The starting design was a 119-residue nanobody (VHH) against ribose-5-phosphate isomerase A from Desulfatibacillum aliphaticivorans. It sat with all three CDRs and part of its framework against a surface made mostly of loops. Every structure and binding effect described here was computed, not measured.

Target sequence: MTSQDALKKQAAEKAVEYLESGMVVGLGSGSTATFAIHAIARLMKEGKLKDIVGIPSSTPTEEVARSLGIPLVGFEEHAVIDVTIDGADEVDPDLNLIKGGGGALLREKVVAQATKKNIIIVDESKISDKLGTIFALPVEVVPFATASETRFLESLGAKVTVRENQLGKAFKTDNHNRILDADFGPMDDAVKIGMALSQRAGVVEHGLFLGTTALVIVAGADGIREMKAA

Starting nanobody: ELQLVESGGGLVQAGGSLTVSCAASGDISRLYSTGWSRQAPGKERELVAEIFEDFLWQYADTVKGRFTISRDNAKNTLYLQMNSLKPEDTAMYYCAAIVRRRNEPNNHWGQGTQVTVSG

This is the structural model for those sequences.
Amino acid sequence: MTSQDALKKQAAEKAVEYLESGMVVGLGSGSTATFAIHAIARLMKEGKLKDIVGIPSSTPTEEVARSLGIPLVGFEEHAVIDVTIDGADEVDPDLNLIKGGGGALLREKVVAQATKKNIIIVDESKISDKLGTIFALPVEVVPFATASETRFLESLGAKVTVRENQLGKAFKTDNHNRILDADFGPMDDAVKIGMALSQRAGVVEHGLFLGTTALVIVAGADGIREMKAA
Amino acid sequence: ELQLVESGGGLVQAGGSLTVSCAASGDISRLYSTGWSRQAPGKERELVAEIFEDFLWQYADTVKGRFTISRDNAKNTLYLQMNSLKPEDTAMYYCAAIVRRRNEPNNHWGQGTQVTVSG
């Protein structure tokens, strides 16, 4: 296990302490969130968490959770999630996020919006003063609009790359859409960018998670720290 | 810029085993994905095996149960162990990585290592 993996595991183990038996739990995507899914499964097997059901934020997350025996439900069964534990690609001092490095941003945002308490787990390399410093902004677009939304993002000042898979072909999301990776650099006004994107018929959703996060758990070389919403 | 260099290819008899390696110039544990693809003569390149961040291992149906992808993060090296080799496994094998960082190309490929299965 790498030192990075140890940090991810520490953050995840701290986050699962916020879970209680009987909760509906949002299950995040990516390697850090996967450590939390394993911790949930272990606590259930040990009898320390009972009557947990999960709502997965991506197809890969669903596969992992099923393989570990975590009961899964959908929004048809439960419209409100008690706690979600998820990762992020970048976190600013106001607990705003960039997400979507794995291509699951649409479902991740749907889960986050349905959740009472969103807990984000990251290692310290994800912390920055302004979103866009570390990570380009993923934007999910319908395939028909790929070129049109590329030009729109460029008009806002981004360098845009169409996301590709391992074979060099366009990456496809769980929703059969494409991802544009929009590199704005450090964003002075992420809210304005998010609003502009929400006006576009070709934009399904984007990676700016603004005002959704209650708690960020950061694992660093000096241990665990928490960042709470003011 | 991330560099990937494959090695370990060669000639092997059907039913035999071979391990190919991919040395990376940087930290392989921080990549969005790492994996192997292959291209046989006259065919399109196909995905063989992929590690999606540290939590999902995927294999092509044609190699499941015979091939194992792994990595050594301390050595920044990705491996493909190939067992029960068949003549149809003959191909150029490419290491690939996907990076999600600013100011860097997203996709990286090695130059390939030839695996030839005879007999």

Numbering is sequential along each chain, not an antibody scheme, and residues belong to the nanobody unless marked as the target's. In CDR2, Phe55 lay against target Gly30, Thr34 and Pro60. In CDR3, Arg102 formed a salt bridge with target Asp183. Ser33, Leu47, Glu50, Ile98 and Trp109 gathered around target Gln166.

## Variant 1: p.Tyr32Leu and p.Arg100Gln

Tyr32 in CDR1 rested on target Gly101 and Gly102, hydrogen bonding to the latter's backbone, while Arg100 lay against target Phe135 and Arg163. Predicted binding improved, and this became the running best.

Leu32 only grazed the glycines, but Gln100 kept the contact with target Phe135 and hydrogen bonded to the target's Gly101 backbone. Relieving repulsion between the two arginines probably helped, although neither mutation was tested alone.

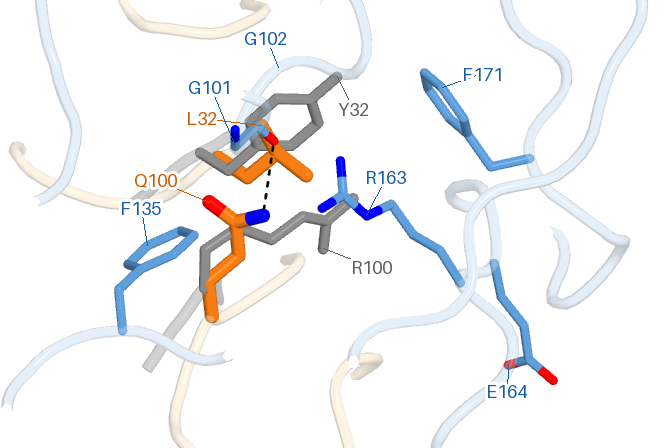
p.Arg100Gln and p.Tyr32Leu near target Gly101, Phe135 and Arg163, with old side chains gray, new ones orange and target residues blue. In every panel, a dashed line is a polar contact in that particular model; the discussion ignores those that don't recur across predictions.

## Variant 2: p.Phe55Gly and p.Pro105Arg

Phe55 covered target Gly30, Ser31, Thr34, Pro60 and Val64, whereas Pro105 in CDR3 had no steady partner. The modelled interaction got weaker.

The pose shifted, and Arg105 made a salt bridge with target Glu164. That apparently did not compensate for the lost ring, as Gly55 scarcely reached the patch.

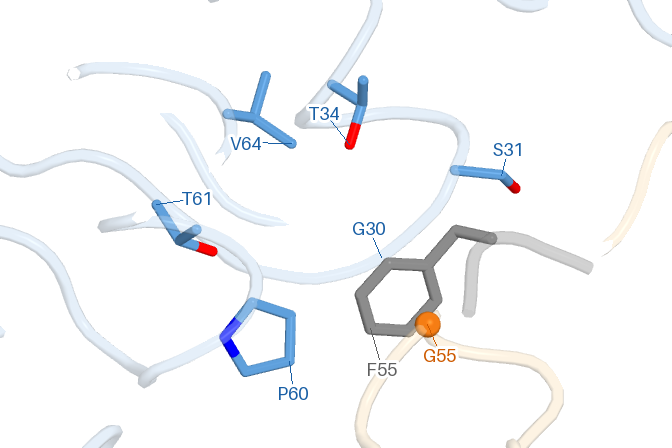
p.Phe55Gly beside target Gly30, Thr34, Pro60 and Val64.

## Variant 3: p.Ser33Thr and p.Arg102His

Ser33 hydrogen bonded to target Gln166. Besides its salt bridge, Arg102 contacted target Thr133, Ile134 and Phe135. The predicted effect was strongly negative.

No reliable pose emerged. A shorter, mostly neutral histidine would probably lose the salt bridge, though threonine's extra methyl could also have interfered.

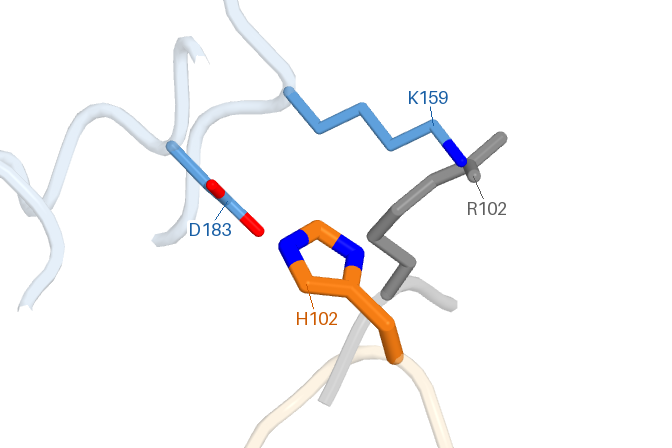
p.Arg102His near target Lys159 and Asp183, with the old binder laid onto the new pose.

## Variant 4: p.Phe52Trp and p.Pro105Arg

Phe52 in CDR2 sat against target Gly102 and Phe171, and Pro105 made no lasting contact. Predicted binding was reduced.

Both new side chains leaned on target Arg163 and Glu164. Their bulk may have driven the accompanying shift, in which Ser33 and Thr34 lost their hydrogen bonds to target Gln166.

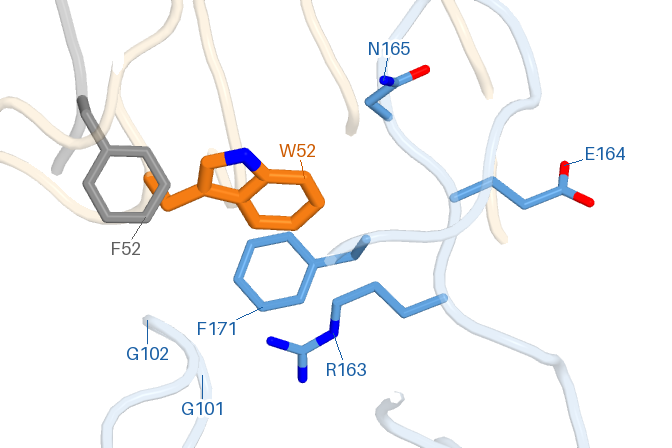
p.Phe52Trp among target Gly102, Arg163, Glu164 and Phe171.

## Variant 5: p.Phe52Trp and p.Phe55Gly

This pair enlarged the ring on target Gly102 and Phe171 and removed the one on the target's Pro60 patch. The result was a weaker modelled interaction.

Trp52 added target Arg163, but Gly55 made only glancing contacts, and the shifted pose lost Gln100's hydrogen bond. Extra bulk at one site seemingly could not replace packing at the other.

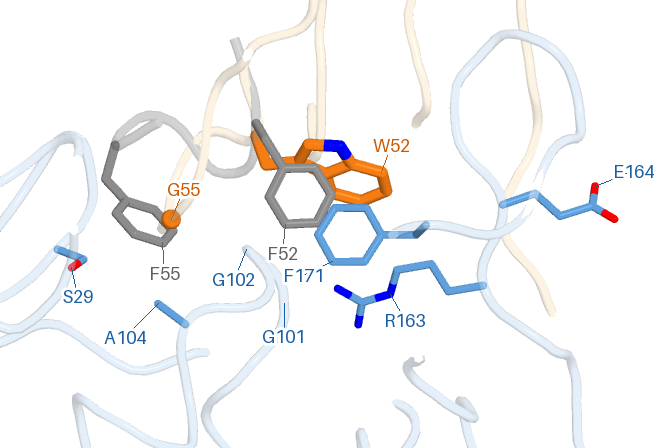
p.Phe55Gly and p.Phe52Trp near target Gly102, Arg163 and Phe171, with the old binder laid onto the new pose.

## Variant 6: p.Phe55Ser and p.Ile98Thr

Two hydrophobic residues became small and polar: Phe55 on the target's Pro60 patch, and CDR3's Ile98 on target Asn165 and Gln166. Predicted binding was sharply reduced.

The nanobody moved, with Ser55 retaining only target Gly30 and Thr98 just brushing target Gln166. Thinning two packing sites at once was the likely cost.

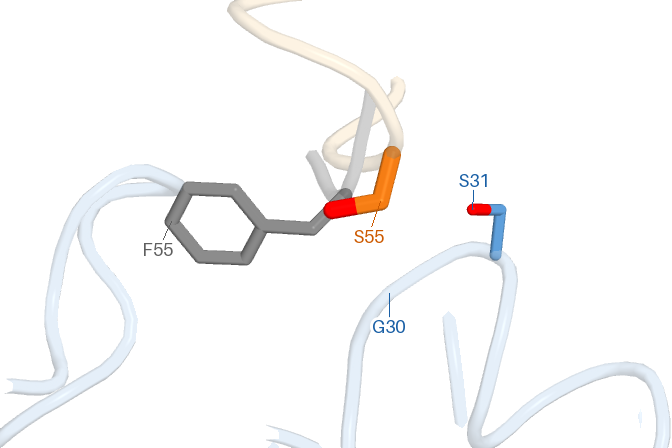
p.Phe55Ser beside target Gly30 and Ser31, with the old binder laid onto the new pose.

## Variant 7: p.Glu53Ser and p.Phe55Gly

Glu53 in CDR2 lay on target Gly30 and Gly102, adjoining the patch under Phe55. Predicted binding was essentially unchanged, so the running best stayed.

In a shifted pose, Ser53 met target Phe135, and Asp54 made a backbone-to-backbone hydrogen bond with target Ser31. Two smaller residues may have let the loop resettle enough to offset the missing ring.

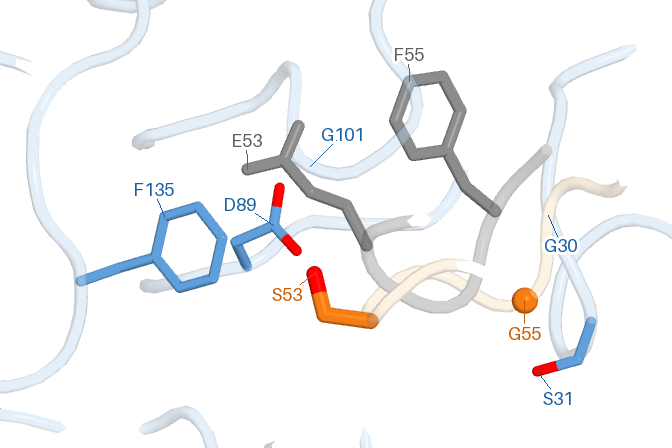
p.Phe55Gly and p.Glu53Ser near target Ser31, Asp89 and Phe135, with the old binder laid onto the new pose.

## Variant 8: p.Gln100Met and p.Asn103Ser

Gln100 engaged target Gly101 and Phe135, while Asn103, also in CDR3, skimmed target Lys159 and Asp183. The predicted effect was about neutral.

Met100 packed against target Phe135 and Arg163, plausibly an even trade for the hydrogen bond. Ser103 found no steady partner.

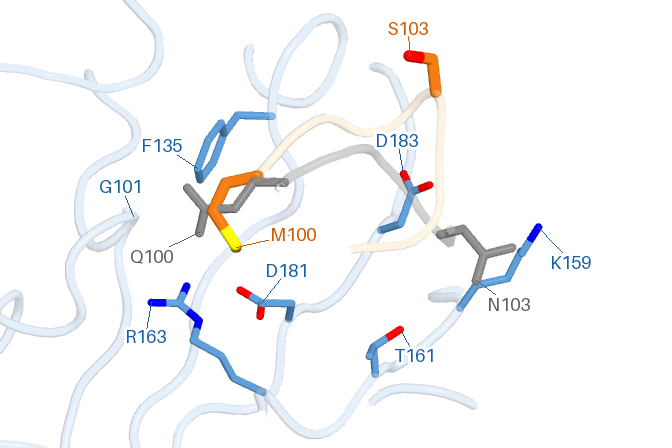
p.Gln100Met and p.Asn103Ser near target Phe135, Lys159, Arg163 and Asp183.

## Variant 9: p.Phe55Gly and p.Asn103Ser

Here Phe55's broad contact around target Pro60 was changed along with Asn103's faint one near target Asp183. The modelled interaction weakened.

Neither replacement made much contact, and the pose shifted. Since p.Asn103Ser had been tolerated in variant 8, uncompensated loss of the ring seemed the likelier cause.

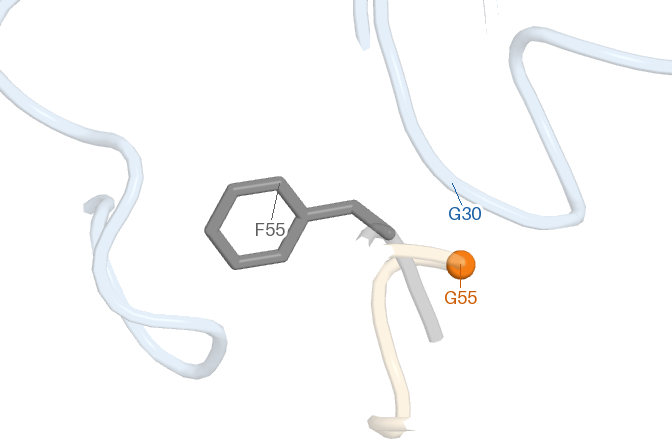
p.Phe55Gly beside target Gly30, with the old binder laid onto the new pose.

## Variant 10: p.Phe52Asn and p.Ala96His

Phe52 touched target Gly102 and Phe171, and Ala96, at the base of CDR3, touched target Gln166. Predicted binding fell steeply.

There was no trustworthy pose to inspect. Asparagine may have given up aromatic packing, histidine may have crowded target Gln166, or both.

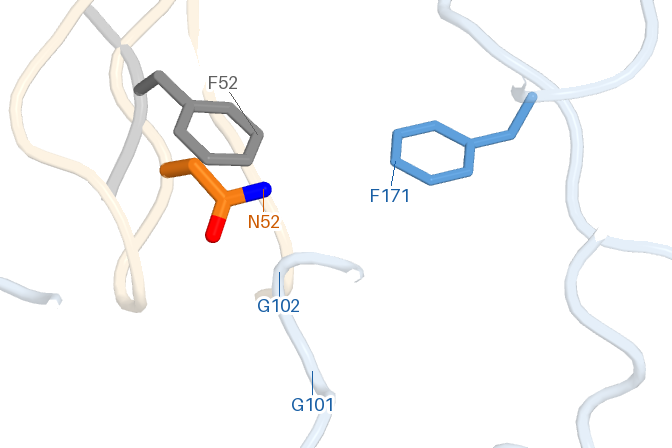
p.Phe52Asn near target Gly101, Gly102 and Phe171.

## Variant 11: p.Asn103Ser and p.Asn107Val

Asn103 hardly reached the target, but Asn107 in CDR3 hydrogen bonded to target Glu164 and the target's Asn165 backbone. The pair had a negative predicted effect.

Ser103 gained hydrogen bonds to target Thr161 and Asp183, and Val107 rested on target Gln166. Valine's side chain cannot replace asparagine's hydrogen bonds, which probably mattered in this pose.

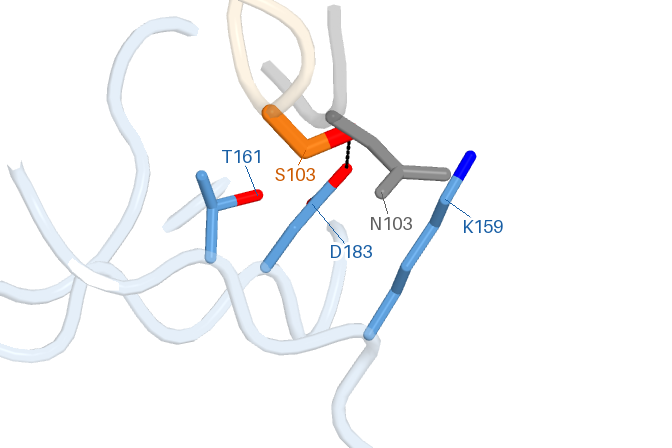
p.Asn103Ser beside target Lys159, Thr161 and Asp183.

## Variant 12: p.Glu53Arg, p.Asn103Ser and p.Asn107Val

The previous pair was combined with a charge reversal at Glu53, which lay on target Gly30 and Gly102. Predicted binding was about level with the running best.

The pose shifted, and Arg53 formed a salt bridge with target Asp89 despite nearby target Lys126. Compared with variant 11, p.Glu53Arg recovered the loss, suggesting that a partner for target Asp89 was useful.

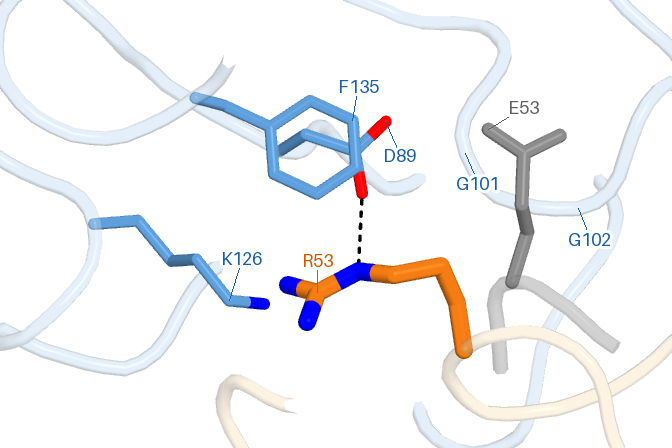
p.Glu53Arg near target Asp89, Lys126 and Phe135, with the old binder laid onto the new pose.

## Variant 13: p.Glu50His and p.Leu56Lys

In CDR2, Glu50 lightly touched target Gln166, and Leu56 lay on target Pro60. The modelled interaction became far weaker.

The pose was too uncertain to show why. Lysine's charge might suit the nonpolar proline poorly, but histidine could equally have been responsible.

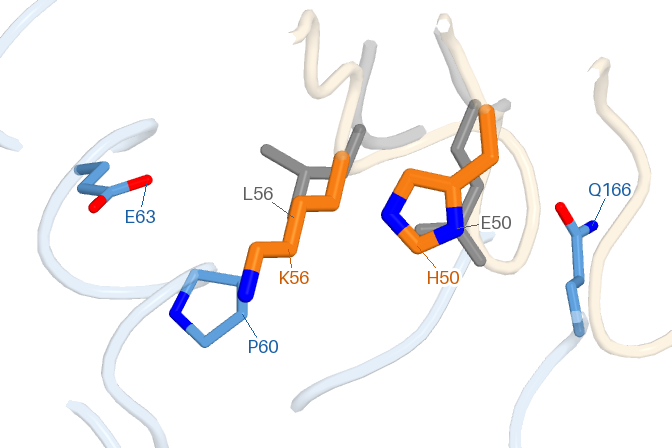
p.Leu56Lys and p.Glu50His near target Pro60, Glu63 and Gln166.

## Variant 14: p.Gly35His and p.Gln100Tyr

Gly35 in CDR1 sat just within reach of target Gln166, and Gln100 contacted target Gly101 and Phe135. Introducing the two rings greatly reduced predicted binding.

The nanobody could not be placed with confidence. Crowding was a plausible cause, particularly where glycine had needed no side-chain room.

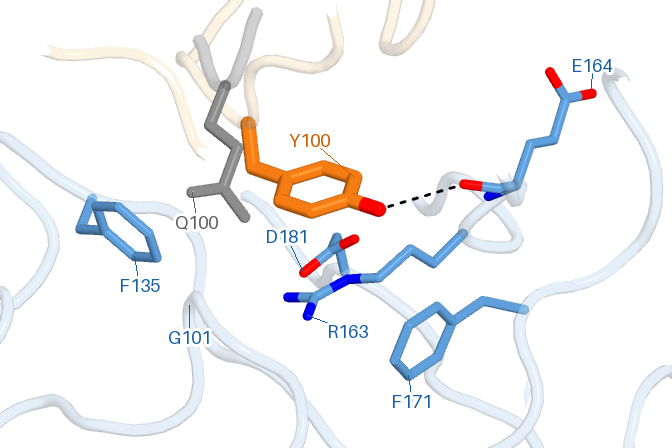
p.Gln100Tyr among target Gly101, Phe135 and Arg163.

## Variant 15: p.Ile28Thr, p.Glu53Ser and p.Phe55Gly

Ile28 in CDR1 had no steady target contact, Glu53 lay on target Gly30 and Gly102, and Phe55 covered the target's Pro60 patch. The modelled interaction got stronger, and all three mutations joined the running best.

The nanobody resettled, with Ser53 hydrogen bonding to target Asp89 and touching target Phe135. Arg30 reached the target's Thr133 backbone, and Trp57 now covered target Pro60 and Val64, apparently taking over from Phe55. Only p.Ile28Thr separated this from variant 7, yet Thr28 had no steady contact either, so its contribution was presumably indirect.

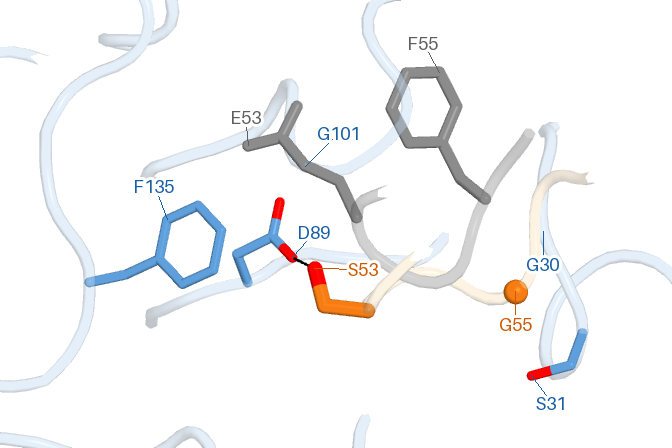
p.Phe55Gly and p.Glu53Ser near target Gly30, Asp89 and Phe135, with the old binder laid onto the new pose.

## Variant 16: p.Arg30Asn, p.Leu56Phe and p.Trp57Ile

Arg30 in CDR1 hydrogen bonded to the backbone of target Thr133 and Ile134. In CDR2, Leu56 contacted target Ser29, Pro60 and Gly102, and Trp57 covered target Pro60 and Val64. The predicted effect was large and negative.

Phe56 kept leucine's partners, but Asn30 and Ile57 barely reached the target. The two shortened side chains were therefore the likelier causes.

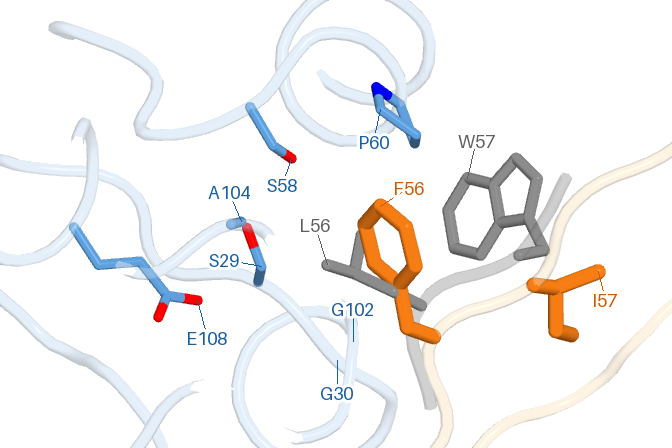
p.Leu56Phe and p.Trp57Ile near target Ser29, Ser58, Pro60 and Gly102.

## Variant 17: p.Asn103Ser and p.Asn107Val

In the running best, Asn103 had no steady partner, and Asn107 only brushed target Asn165 and Gln166. Predicted binding improved slightly, and both mutations were kept.

Val107 packed against target Gln166, Ser103 stayed free, and Arg102 gained packing on target Asp183. Unlike in variant 11, Asn107 had no hydrogen bonds to the target to lose, which may explain the different outcome.

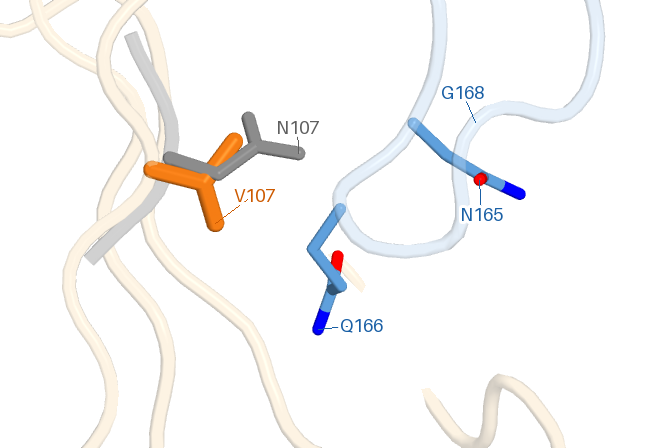
p.Asn107Val beside target Asn165, Gln166 and Gly168.

## Variant 18: p.Trp57Ile and p.Gln100Met

Trp57 lay across target Pro60 and Val64, while Gln100 now only skimmed target Phe135, Ala136 and Asp181. A much weaker modelled interaction followed.

Met100 settled on target Phe135 and Asp181, but Ile57 hardly met target Pro60, and Arg30 and Ser53 lost polar contacts. Methionine had been tolerated in variant 8, albeit in another pose, so losing tryptophan's broad surface probably mattered more.

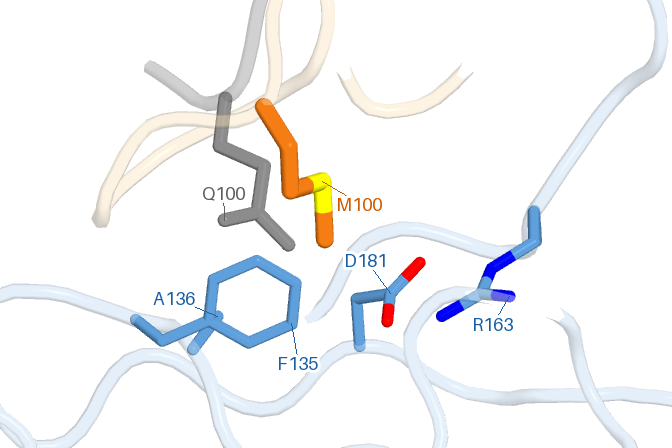
p.Gln100Met near target Phe135, Ala136 and Asp181.

## Variant 19: p.Phe52Trp, p.Leu56Phe and p.Trp57Ile

Phe52 rested on target Gly101, Gly102 and Phe171, while Leu56 and Trp57 shared target Pro60. Predicted binding was reduced.

As the pose shifted, Trp52 picked up target Arg163, Phe56 moved to target Phe171 and Asp174, and Ile57 had no steady contact. Leaving the target's Pro60 patch likely outweighed the new packing.

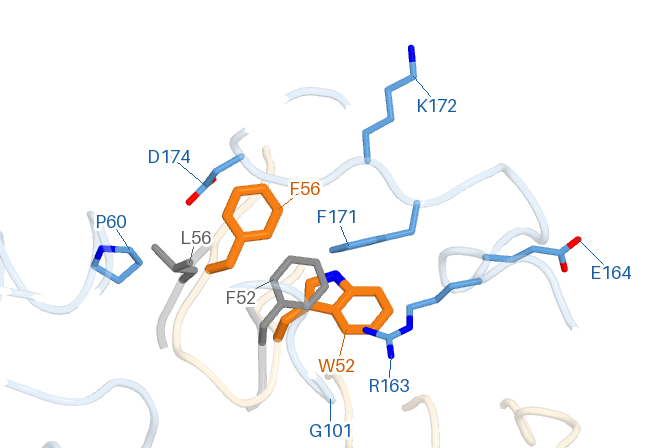
p.Leu56Phe and p.Phe52Trp near target Pro60, Arg163, Phe171 and Asp174, with the old binder laid onto the new pose.

## The final design

Variant 17 was the overall best, with predicted binding greatly improved over the start and a confidently modelled interface. It carried p.Ile28Thr, p.Tyr32Leu, p.Glu53Ser, p.Phe55Gly, p.Arg100Gln, p.Asn103Ser and p.Asn107Val.

Final nanobody: ELQLVESGGGLVQAGGSLTVSCAASGDTSRLLSTGWSRQAPGKERELVAEIFSDGLWQYADTVKGRFTISRDNAKNTLYLQMNSLKPEDTAMYYCAAIVQRRSEPNVHWGQGTQVTVSG

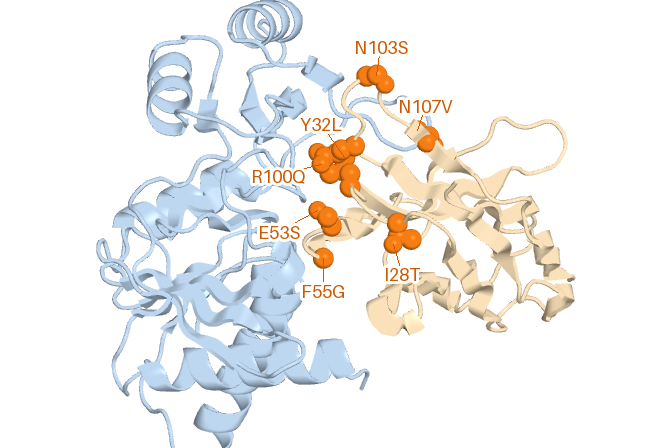
The final complex, with the target pale blue, the binder pale orange and side chains that differ from the start as orange spheres.

## What this target wants

The predictions favored hydrophobic cover on target Pro60 and Val64, supplied first by Phe55 and later by Trp57, with Leu56 alongside. They also favored phenylalanine at 52 against target Gly102 and Phe171. Target Gln166 was best surrounded by nonpolar Leu47, Ala96, Ile98, Val107 and Trp109, with a hydrogen bond from Ser37. The favored polar arrangement had arginines at 30 and 102 for target Asp183, a hydrogen-bond donor at 53 for target Asp89, and an uncharged, flexible residue at 100.

The predictions disfavored histidine at 35, 50 or 96 near target Gln166, lysine at 56, isoleucine at 57 and shorter replacements for either arginine, although each was tested only alongside other mutations. Removing Phe55 was tolerated only together with serine at 53, and valine at 107 was part of a predicted gain only once asparagine had no hydrogen bonds to the target to give up.